Mutating a nanobody against a GrpB family protein

The surface that this nanobody covered on its target, a GrpB family protein from Bacillota, consisted mainly of an alanine-rich helix face, the short loop after it and a neighbouring strand. Small nonpolar side chains lay in the middle of the patch, with charged ones toward its edges. All the structures and outcomes described here were computed, and they remain predictions that no measurement has checked.

Target sequence: MTEPKPQWAAIYAAAEARFQAVLAAYAPFRISHVGSTAIPGIWAKNIVDVMIELAPGTDMEAVAQEIEAQGFTRKYTEEGRIFLHLGYTEQGFADEVIHLHLRYRGDNDELYFRDYLLDHPECAREYEALKMQLWKKYEHDRDAYTEGKTAFIRKQTEAAKAAYGARYV

Starting nanobody sequence: QVQLQESGGGLVQPGGSLRLSCAASGSTFGIVAMGWYRQVPGKERELVATITSEGFTHFADSARGRFTISRGNAKNTVYLQMNNLKPEDTAVYYCWSLKRGPYYYKTWGQGTQVTVSS

Modelled complex:
């Protein structure tokens, strides 16, 4: 966990520009900055989360291969989702760590969560406090840290969907 | 609407060079990338090169090292410099633009013929 860094927005912007060039053949698609580093003014892990929503029927495997050609490593695949990352080495983390979430259109809860926290600063502070508490308690247990956030994220995402409706459908 | 105007195509001998130009006009606000596809009759269009408004470039393997792409200053214009041309480069070359919206989307030009033949 670290204080907010202006570099996160710049890292996202550079990634977005790269994917505009590399993935143009697969338009239409949406690219979004998601996760904690997309919410100004809160502490977060030094990880820029990028989400790409592909149109239905787009060959997601072909898109993933183009992204791997940019130096990303695939970490896991689920039905309709591929997760890739950049900045993980045998010697540790690079200065810039990017998580890339390939999705199909509509599989985008993270956009609702982000927007809700942007619109509700008190909720963003609560999330920050929760993460700091979980960081101290589970510093060496990544799974427990992630699990401890799940209930909060789920609750606020449900509220966001009620508030925003079809914003990202 | 975006309108795209290509120019610079023609007939050239193997080993020769051509420079293609494309100018965007109309509703150009929000264009974030431009580039070139090519199409041999009876085949799908294939990417040749892309350049973004921030200057990032991307090339298909078949073009890498022989082609360069650049933007014109202050204008929505892109150039494709094609060197050491081969007969397999013969195709209709289409300019395209990528425009920001809720989703990125492409607009195509009408195409310009490049023929590489002795």
């Amino acid at each position: 966990m670290t204080e907010p860094k202006p570099q996160w927005a710049a890292i996202y912007a550079a990634a977005e520009a790269r994917f505009q060039a590399v993935l143009a053949a697969y338009a239409p698609f949406r690219i979004s900055h998601v996760g904690s580093t997309a919410i100004p003014g809160i502490w977060a892990k030094n990880i820029v989360d990028v989400m790409i929503e592909l149109a239905p029927g787009t060959d997601m495997e072909a898109v993933a291969q183009e992204i791997e050609a940019q130096g990303f490593t695939r970490k896991y695949t689920e039905e309709g989702r591929i997760f890739l990352h950049l900045g993980y080495t045998e010697q540790g983390f690079a200065d810039e760590v990017i998580h890339l979430h390939l999705r199909y259109r509509g599989d985008n809860d993270e956009l609702y969560f982000r927007d809700y926290l942007l619109d509700h600063p008190e909720c963003a502070r609560e999330y920050e406090a929760l993460k700091m508490q979980l960081w101290k308690k589970y510093e060496h247990d990544r799974d427990a840290y992630t699990e401890g956030k799940t209930a909060f994220i789920r609750k606020q995402t449900e509220a966001a969907k009620a508030a925003y409706g079809a914003r990202y459908v | 609407q975006v309108q795209l105007q290509e120019s610079g195509g023609g007939l050239v001998q193997p080993g020769g060079s051509l420079r293609l130009s494309c100018a965007a006009s109309g509703s150009t606000f929000g264009i974030v990338a431009m580039g070139w596809y090519r199409q041999v009759p009876g085949k799908e269009r294939e990417l040749v090169a892309t350049i973004t408004s921030e200057g990032f470039t991307h090339f298909a393997d078949s073009a890498r090292g022989r082609f360069t792409i650049s933007r014109g200053n202050a204008k929505n214009t892109v150039y494709l410099q094609m060197n050491n041309l081969k007969p397999e480069d013969t195709a209709v070359y289409y300019c395209w633009s990528l425009k920001r919206g809720p989703y990125y989307y492409k607009t195509w030009g009408q195409g310009t013929q490049v023929t590489v033949s002795s």

Residues are numbered sequentially along each chain, not by an antibody scheme. In the starting model, the nanobody's CDR2 lay against the target helix, while CDR3 reached from the helix to the strand. Each mutant was built on the best design so far, called the template, and compared with it.

The first mutant combined Glu54 to Leu, Arg100 to Lys, Tyr103 to Trp and Lys106 to Leu, and the predicted outcome for engagement of the target was an improvement. In CDR3, Tyr103 had rested against target Phe29, Arg30 and Arg105, hydrogen bonding to both arginines. Trp gave up those bonds but spread its larger ring onto target Pro28, Glu53 and Leu54 as well. Lys100 preserved the salt bridge to target Glu16. Leu106 packed against target Ala24, replacing the lysine's contact with target Ala27 and its hydrogen bonds to the helix backbone. In CDR2, the new Leu54 only grazed target Ala13 and Ala17.

Elsewhere, nanobody Leu98 gained contact with target Ala24, while Tyr37 lost its hydrogen bond to target Ala25 and His58 left target Ala21. Broader nonpolar packing may have outweighed the lost bonds, though no single mutation could be credited. All four were carried forward in the new template.

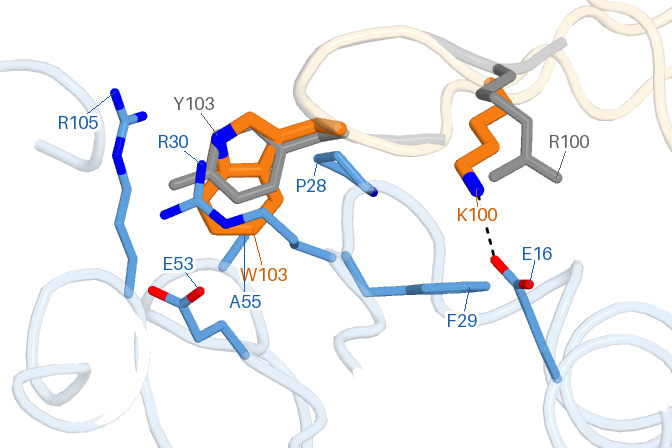
Tyr103 to Trp and Arg100 to Lys, with old side chains gray, new ones orange and target residues blue, including Glu16, Phe29, Arg30 and Arg105. Only one of the repeated predictions is pictured each time, with dashes for its possible hydrogen bonds; only those that persist from model to model count as bonds in the text.

For the mutant with Phe56 to Tyr, Leu98 to Ala, Pro102 to Glu and Tyr104 to Lys, predicted binding strength was far lower than for the template. It had no reliable placement on the target, so only the old contacts offered clues. Tyr104 in CDR3 had hydrogen bonded to target Glu16 and Gln20, lain against target Phe29 and Ile31, and paired its backbone with that of Phe29. Leu98 had covered target Gln20 and Ala24. Losing these side chains plausibly mattered more than changing Phe56 and Pro102, which had made only glancing contact.

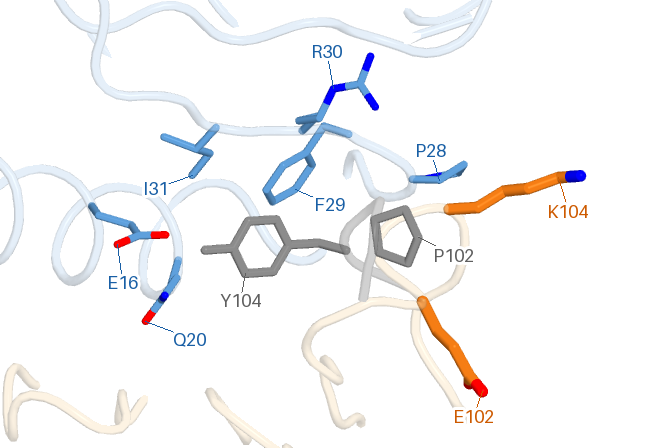
Tyr104 to Lys and Pro102 to Glu, laid onto the template's pose near target Glu16, Gln20, Phe29 and Arg30.

Pro102 to Gln, made alone, was expected to weaken binding greatly. This CDR3 proline had only brushed target Arg30, yet the mutant could not be positioned with confidence. Direct contacts did not explain so large a loss.

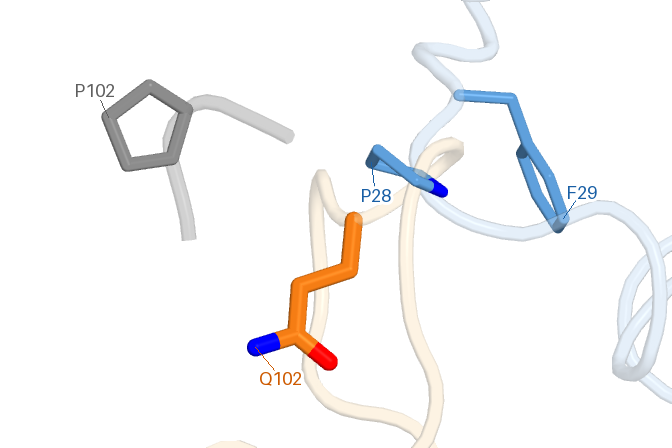
Pro102 to Gln, laid onto the template's pose beside target Pro28 and Phe29.

Grafting His58 to Asn onto the template left its modelled grip on the target about the same. The CDR2 histidine had touched target Val22, whereas Asn touched the adjacent Ala21, and nanobody Leu106 lost contact with target Ala24. One modest helix contact apparently served as well as another. The template kept His58.

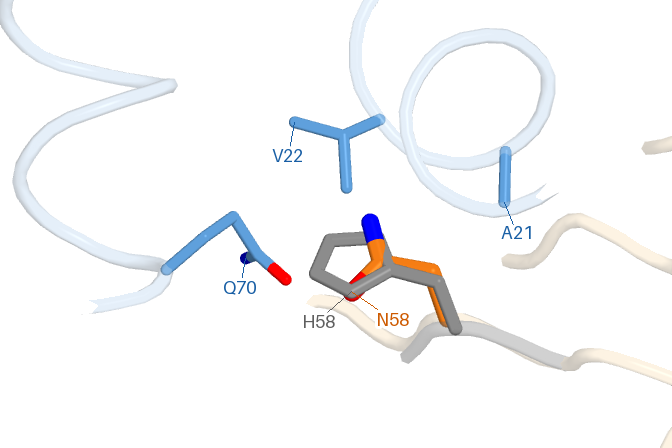
His58 to Asn, with target Ala21, Val22 and Gln70.

The predicted outcome of combining Thr50 to Lys, Thr52 to Leu, Trp96 to Gly and Leu106 to Ile was a large loss of engagement. Lys50 retained the threonine's packing on target Ala21 and its hydrogen bond to that residue's backbone. However, Leu52 no longer held target Ala21, Gly96 had no side chain to reach target Ala24, and nanobody His58 came away from target Val22. Position 106 moved from target Ala24 to Ala27. Thinner coverage of the helix was a likely cause, but the blame could not be divided among the mutations.

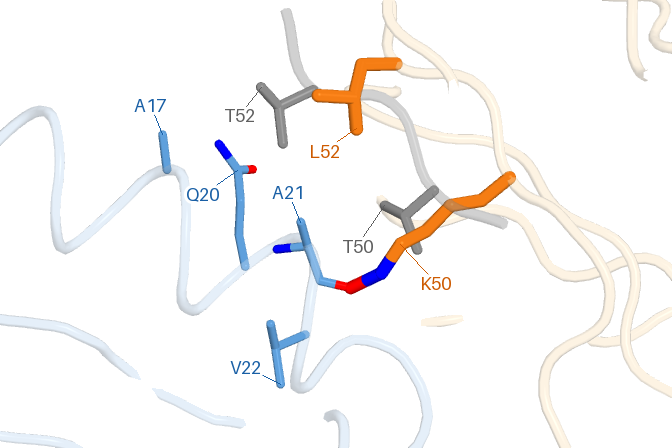
Thr50 to Lys and Thr52 to Leu, with target Ala17, Gln20, Ala21 and Val22.

Computed binding strength for the Pro102 to Leu mutant seemed level with the template. Like proline, Leu skimmed target Arg30, and it added a faint contact with target Arg167. Proline's rigid ring was therefore apparently dispensable, and its removal alone could not account for the result with Gln. The mutation was not kept.

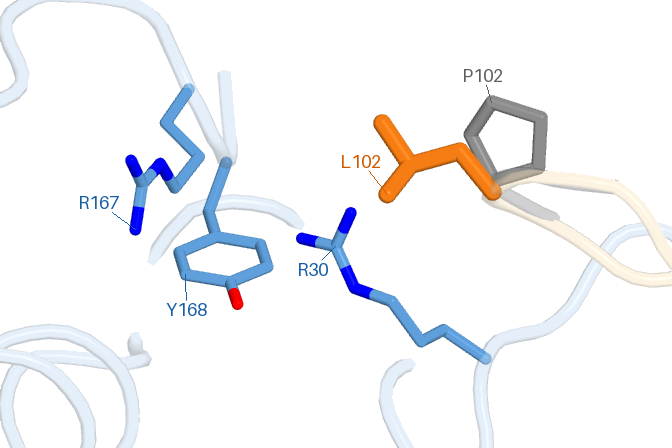
Pro102 to Leu, with target Arg30, Arg167 and Tyr168.

Trp96 to Leu was expected to improve binding. At the base of CDR3, Trp had pressed against target Ala24, which the smaller Leu scarcely reached. Meanwhile, nanobody His58 regained target Ala21, and Leu106 moved from target Ala24 to Ala25. Removing bulk may have let the surrounding residues settle more comfortably on the helix, which shows why a mutation's neighbours deserve inspection too. The earlier Gly at this position had come with other mutations, so it did not reveal how small the residue could be. This mutant became the template.

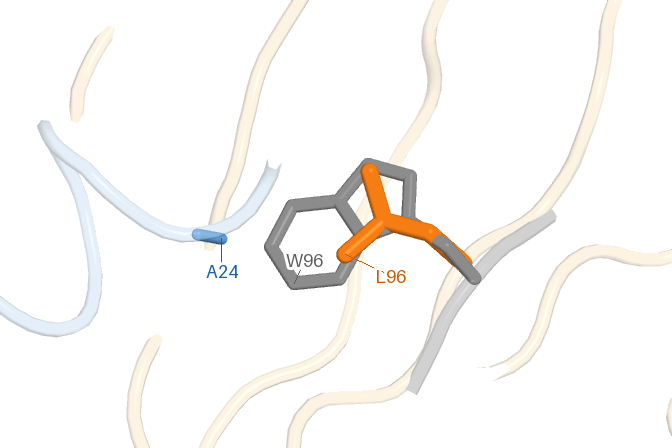
Trp96 to Leu, beside target Ala24.

Introducing Leu98 to Phe into the new template greatly loosened its predicted grip. Leu98 in CDR3 had nestled among target Gln20, Ala24 and Phe29, between the helix and the strand, and with Phe no dependable binding arrangement emerged. Both side chains are hydrophobic, so the likely problem was the shape of the larger, flat ring.

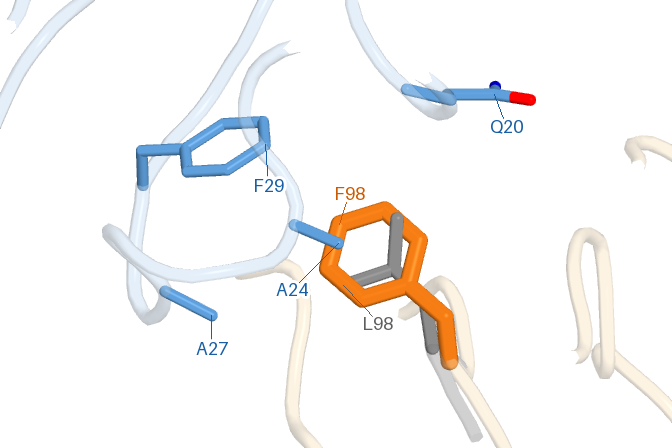
Leu98 to Phe, with target Gln20, Ala24, Ala27 and Phe29.

For Phe56 to Tyr, Leu98 to Met, Pro102 to Ala and Tyr105 to Ala together, the computed outcome was a large loss of engagement. The nanobody shifted on the target. Phe56 in CDR2 had lain against target Arg18 and Ala21 in this template, whereas Tyr met target Ala17. Met98 kept target Gln20 and Phe29 but missed Ala24, and Ala102 still only brushed target Arg30. Ala105 lost the tyrosine's contact with target Pro28, and nanobody Leu106 left target Ala25. Several small packing losses may have added up.

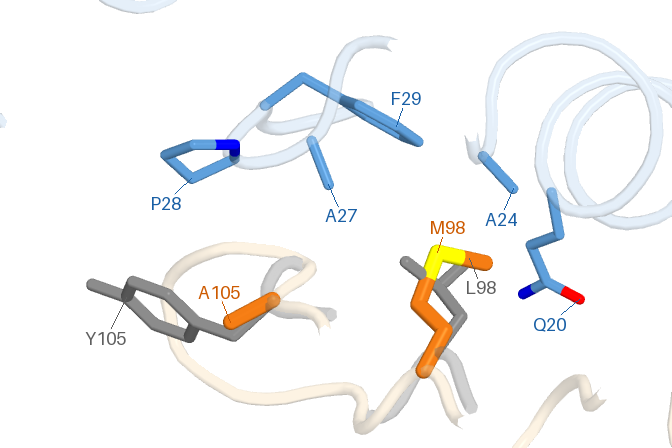
Leu98 to Met and Tyr105 to Ala, with target Gln20, Ala24, Pro28 and Phe29.

Predicted binding strength for the Leu98 to Thr mutant was far below that of the template. Thr lost target Gln20 and Phe29 and hardly reached Ala24, while nanobody Tyr105 came off target Pro28. A shorter, more polar side chain seemed unable to fill the space that Leu had occupied.

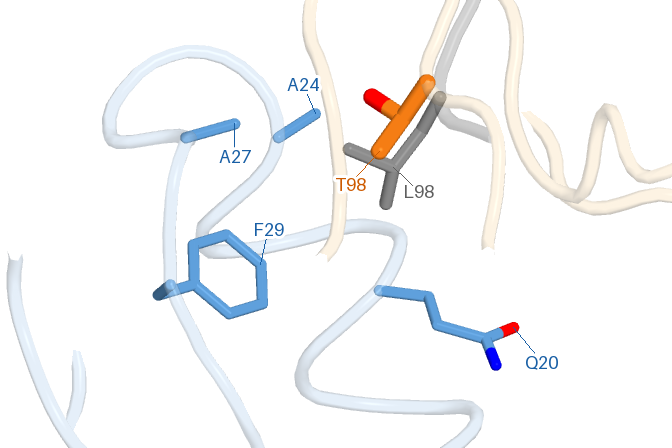
Leu98 to Thr, with target Gln20, Ala24, Ala27 and Phe29.

Leu98 to Val was expected to weaken binding severely, and the model gave no trustworthy placement for the mutant. Val resembles Thr in shape but is nonpolar, so polarity alone was unlikely to explain the previous result. Taken with Phe, these mutants suggested that spanning target Gln20, Ala24 and Phe29 depended on leucine's particular length and branching.

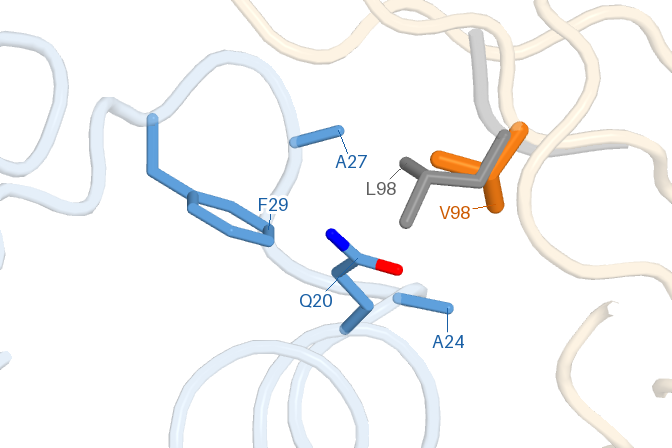
Leu98 to Val, with target Gln20, Ala24, Ala27 and Phe29.

Grafting Pro102 to Leu onto the template, which now carried Leu96, left its predicted grip essentially unchanged. Leu again made only light contact with target Arg30 and Arg167, probably burying too little surface to help. Pro102 stayed.

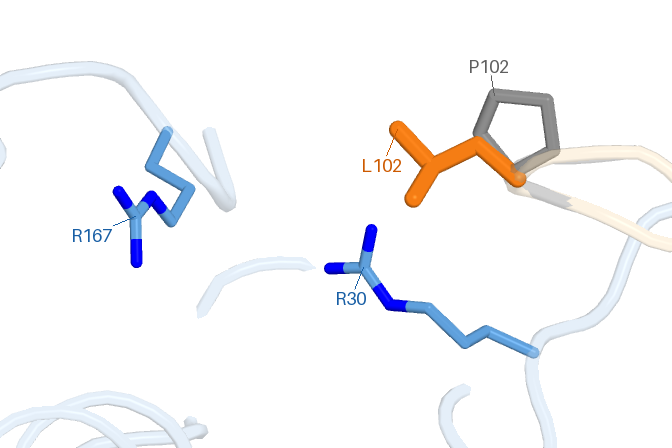
Pro102 to Leu, with target Arg30 and Arg167.

The modelled outcome of Thr52 to Val for engagement of the target was no appreciable change. Val kept this CDR2 position against target Ala21 and also reached target Gln20. Because the swap replaces a hydroxyl with a methyl group on the same branched frame, shape probably mattered more here than hydrogen bonding. The template retained Thr52.

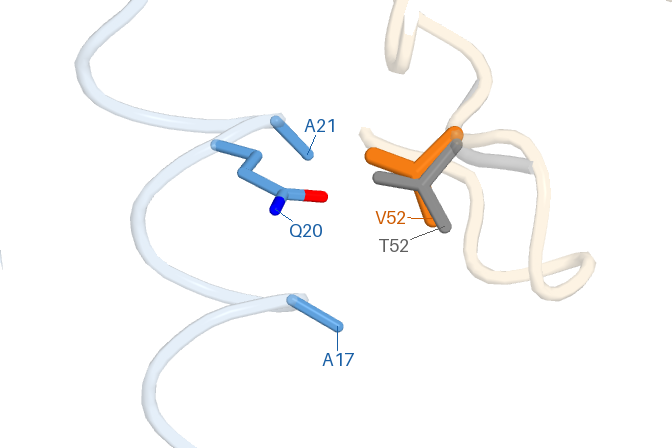
Thr52 to Val, with target Ala17, Gln20 and Ala21.

With Val32 to Gly, Thr50 to Arg, Leu54 to Tyr and Tyr104 to Phe, computed binding strength was far lower than for the template, and the mutant's position on the target was uncertain. Phe104 lacked the hydroxyl that let Tyr hydrogen bond to target Glu16 and Gln20, and Gly32 removed the CDR1 side chain that had leaned on that same Gln20. Arg50 put a long, charged residue where Thr had bonded to target Ala21, while position 54 had little contact to lose. Weaker support around target Gln20 was one plausible cause, although no mutation was isolated.

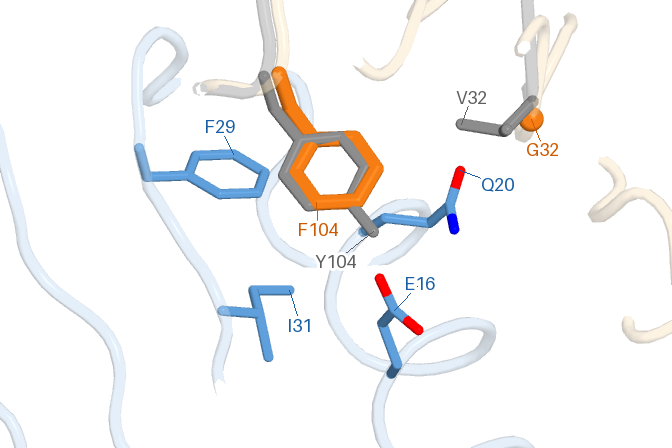
Tyr104 to Phe and Val32 to Gly, with target Glu16, Gln20, Phe29 and Ile31.

The combination of Phe56 to Arg, Leu98 to His, Tyr104 to Trp and Tyr105 to Arg was expected to weaken binding greatly. No convincing complex was obtained. Arginines replaced the rings that had covered target Arg18, Ala21 and Pro28, and Arg56 may have been repelled by target Arg18. His98 and Trp104 also changed the shape and hydrogen bonding of the side chains fitted against target Gln20 and Phe29. Any of these could have contributed.

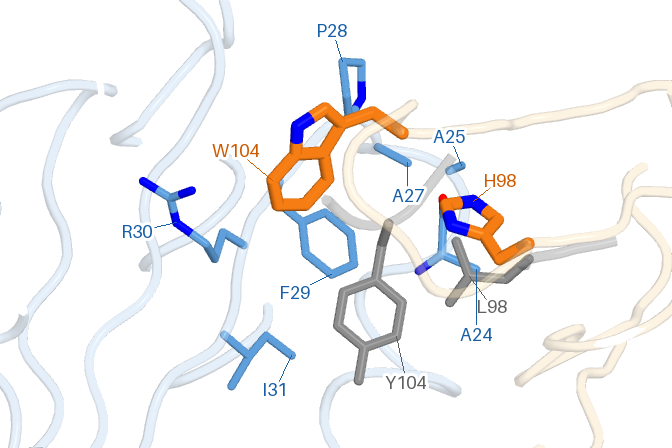
Tyr104 to Trp and Leu98 to His, laid onto the template's pose near target Ala24, Pro28, Phe29 and Ile31.

Adding Thr50 to Leu, Thr52 to Ser, Phe56 to Glu and Tyr105 to Phe to the template sharply loosened its modelled grip. Leu50 still touched target Ala21 but could not hydrogen bond to its backbone. Ser52 and Glu56 made no lasting contact with the target, and Phe105 left target Pro28 for a faint touch on Ala27. Much of CDR2's hold on the helix was gone, which probably contributed to the loss.

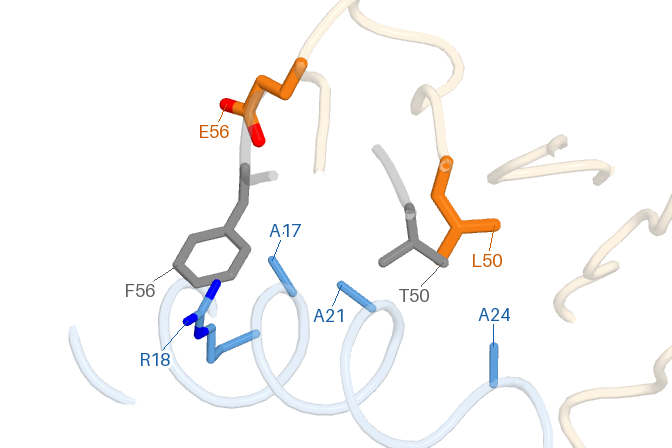
Thr50 to Leu and Phe56 to Glu, with target Ala17, Arg18, Ala21 and Ala24.

The predicted outcome of Ala33 to Pro was a large loss of engagement. In CDR1, Pro packed against target Gln20, which Ala had only grazed, and nanobody Thr52 and Phe56 picked up target Ala17 and Ala14, respectively. In exchange, Val32 lost target Gln20, Leu98 lost target Phe29, and the salt bridge from Lys100 to target Glu16 broke. Proline restricts the backbone and lacks an amide hydrogen, so it may have distorted the support for the binding loops at a cost greater than the new contacts repaid.

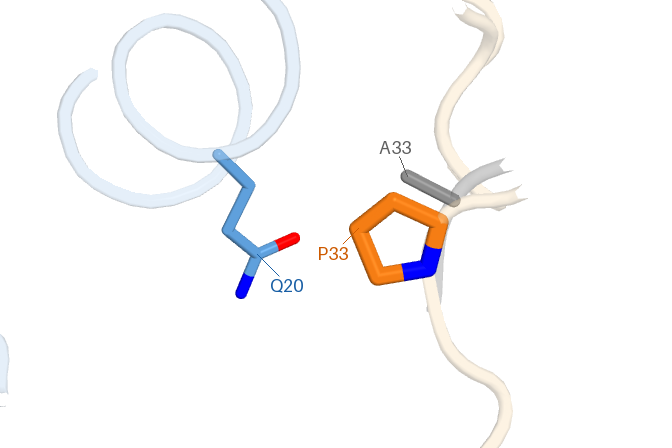
Ala33 to Pro, beside target Gln20.

The best design overall was the template carrying Glu54 to Leu, Trp96 to Leu, Arg100 to Lys, Tyr103 to Trp and Lys106 to Leu. It was predicted to bind far better than the starting nanobody, and its interface was modelled with confidence.

Final nanobody sequence: QVQLQESGGGLVQPGGSLRLSCAASGSTFGIVAMGWYRQVPGKERELVATITSLGFTHFADSARGRFTISRGNAKNTVYLQMNNLKPEDTAVYYCLSLKKGPWYYLTWGQGTQVTVSS

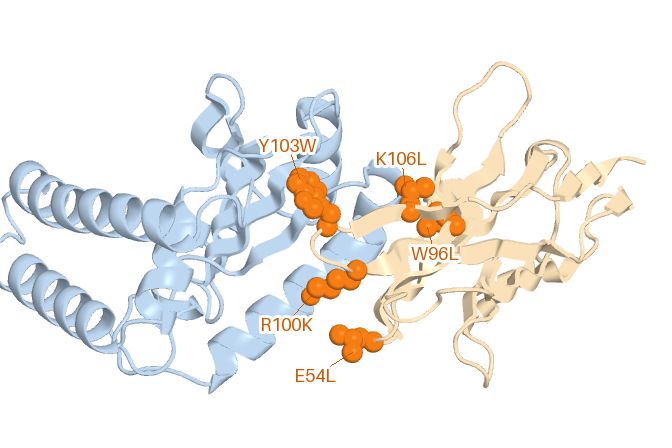
The whole final complex, with the target pale blue, the nanobody pale orange and the side chains that differ from the start as orange spheres.

For this target, the predictions favored a closely fitted CDR3 bridging the helix and the strand. The clearest preference was for Leu98 against target Gln20, Ala24 and Phe29. Tyr104 supplied both an aromatic ring and hydrogen bonds to target Glu16 and Gln20, and every mutant replacing it fared far worse, though always with other mutations present. A broad aromatic at 103, Lys100 opposite target Glu16 and leucines at 54 and 106 were favored as a group, while Leu was preferred to Trp at 96 in its own right.

Along the helix, the favored design placed Val32 on target Gln20, a hydrogen-bonding Thr50 and a small branched residue at 52 on target Ala21, and Phe56 across target Arg18 and Ala21. Nanobody Tyr37, Leu106 and Trp108 gathered around target Ala25, and Tyr105 covered target Pro28. Val52, Asn58 and Leu102 were tolerated without gain. The predictions argued against Phe, Thr or Val at 98, Pro at 33 and Gln at 102, and against combinations that stripped packing from the target's alanine-rich helix.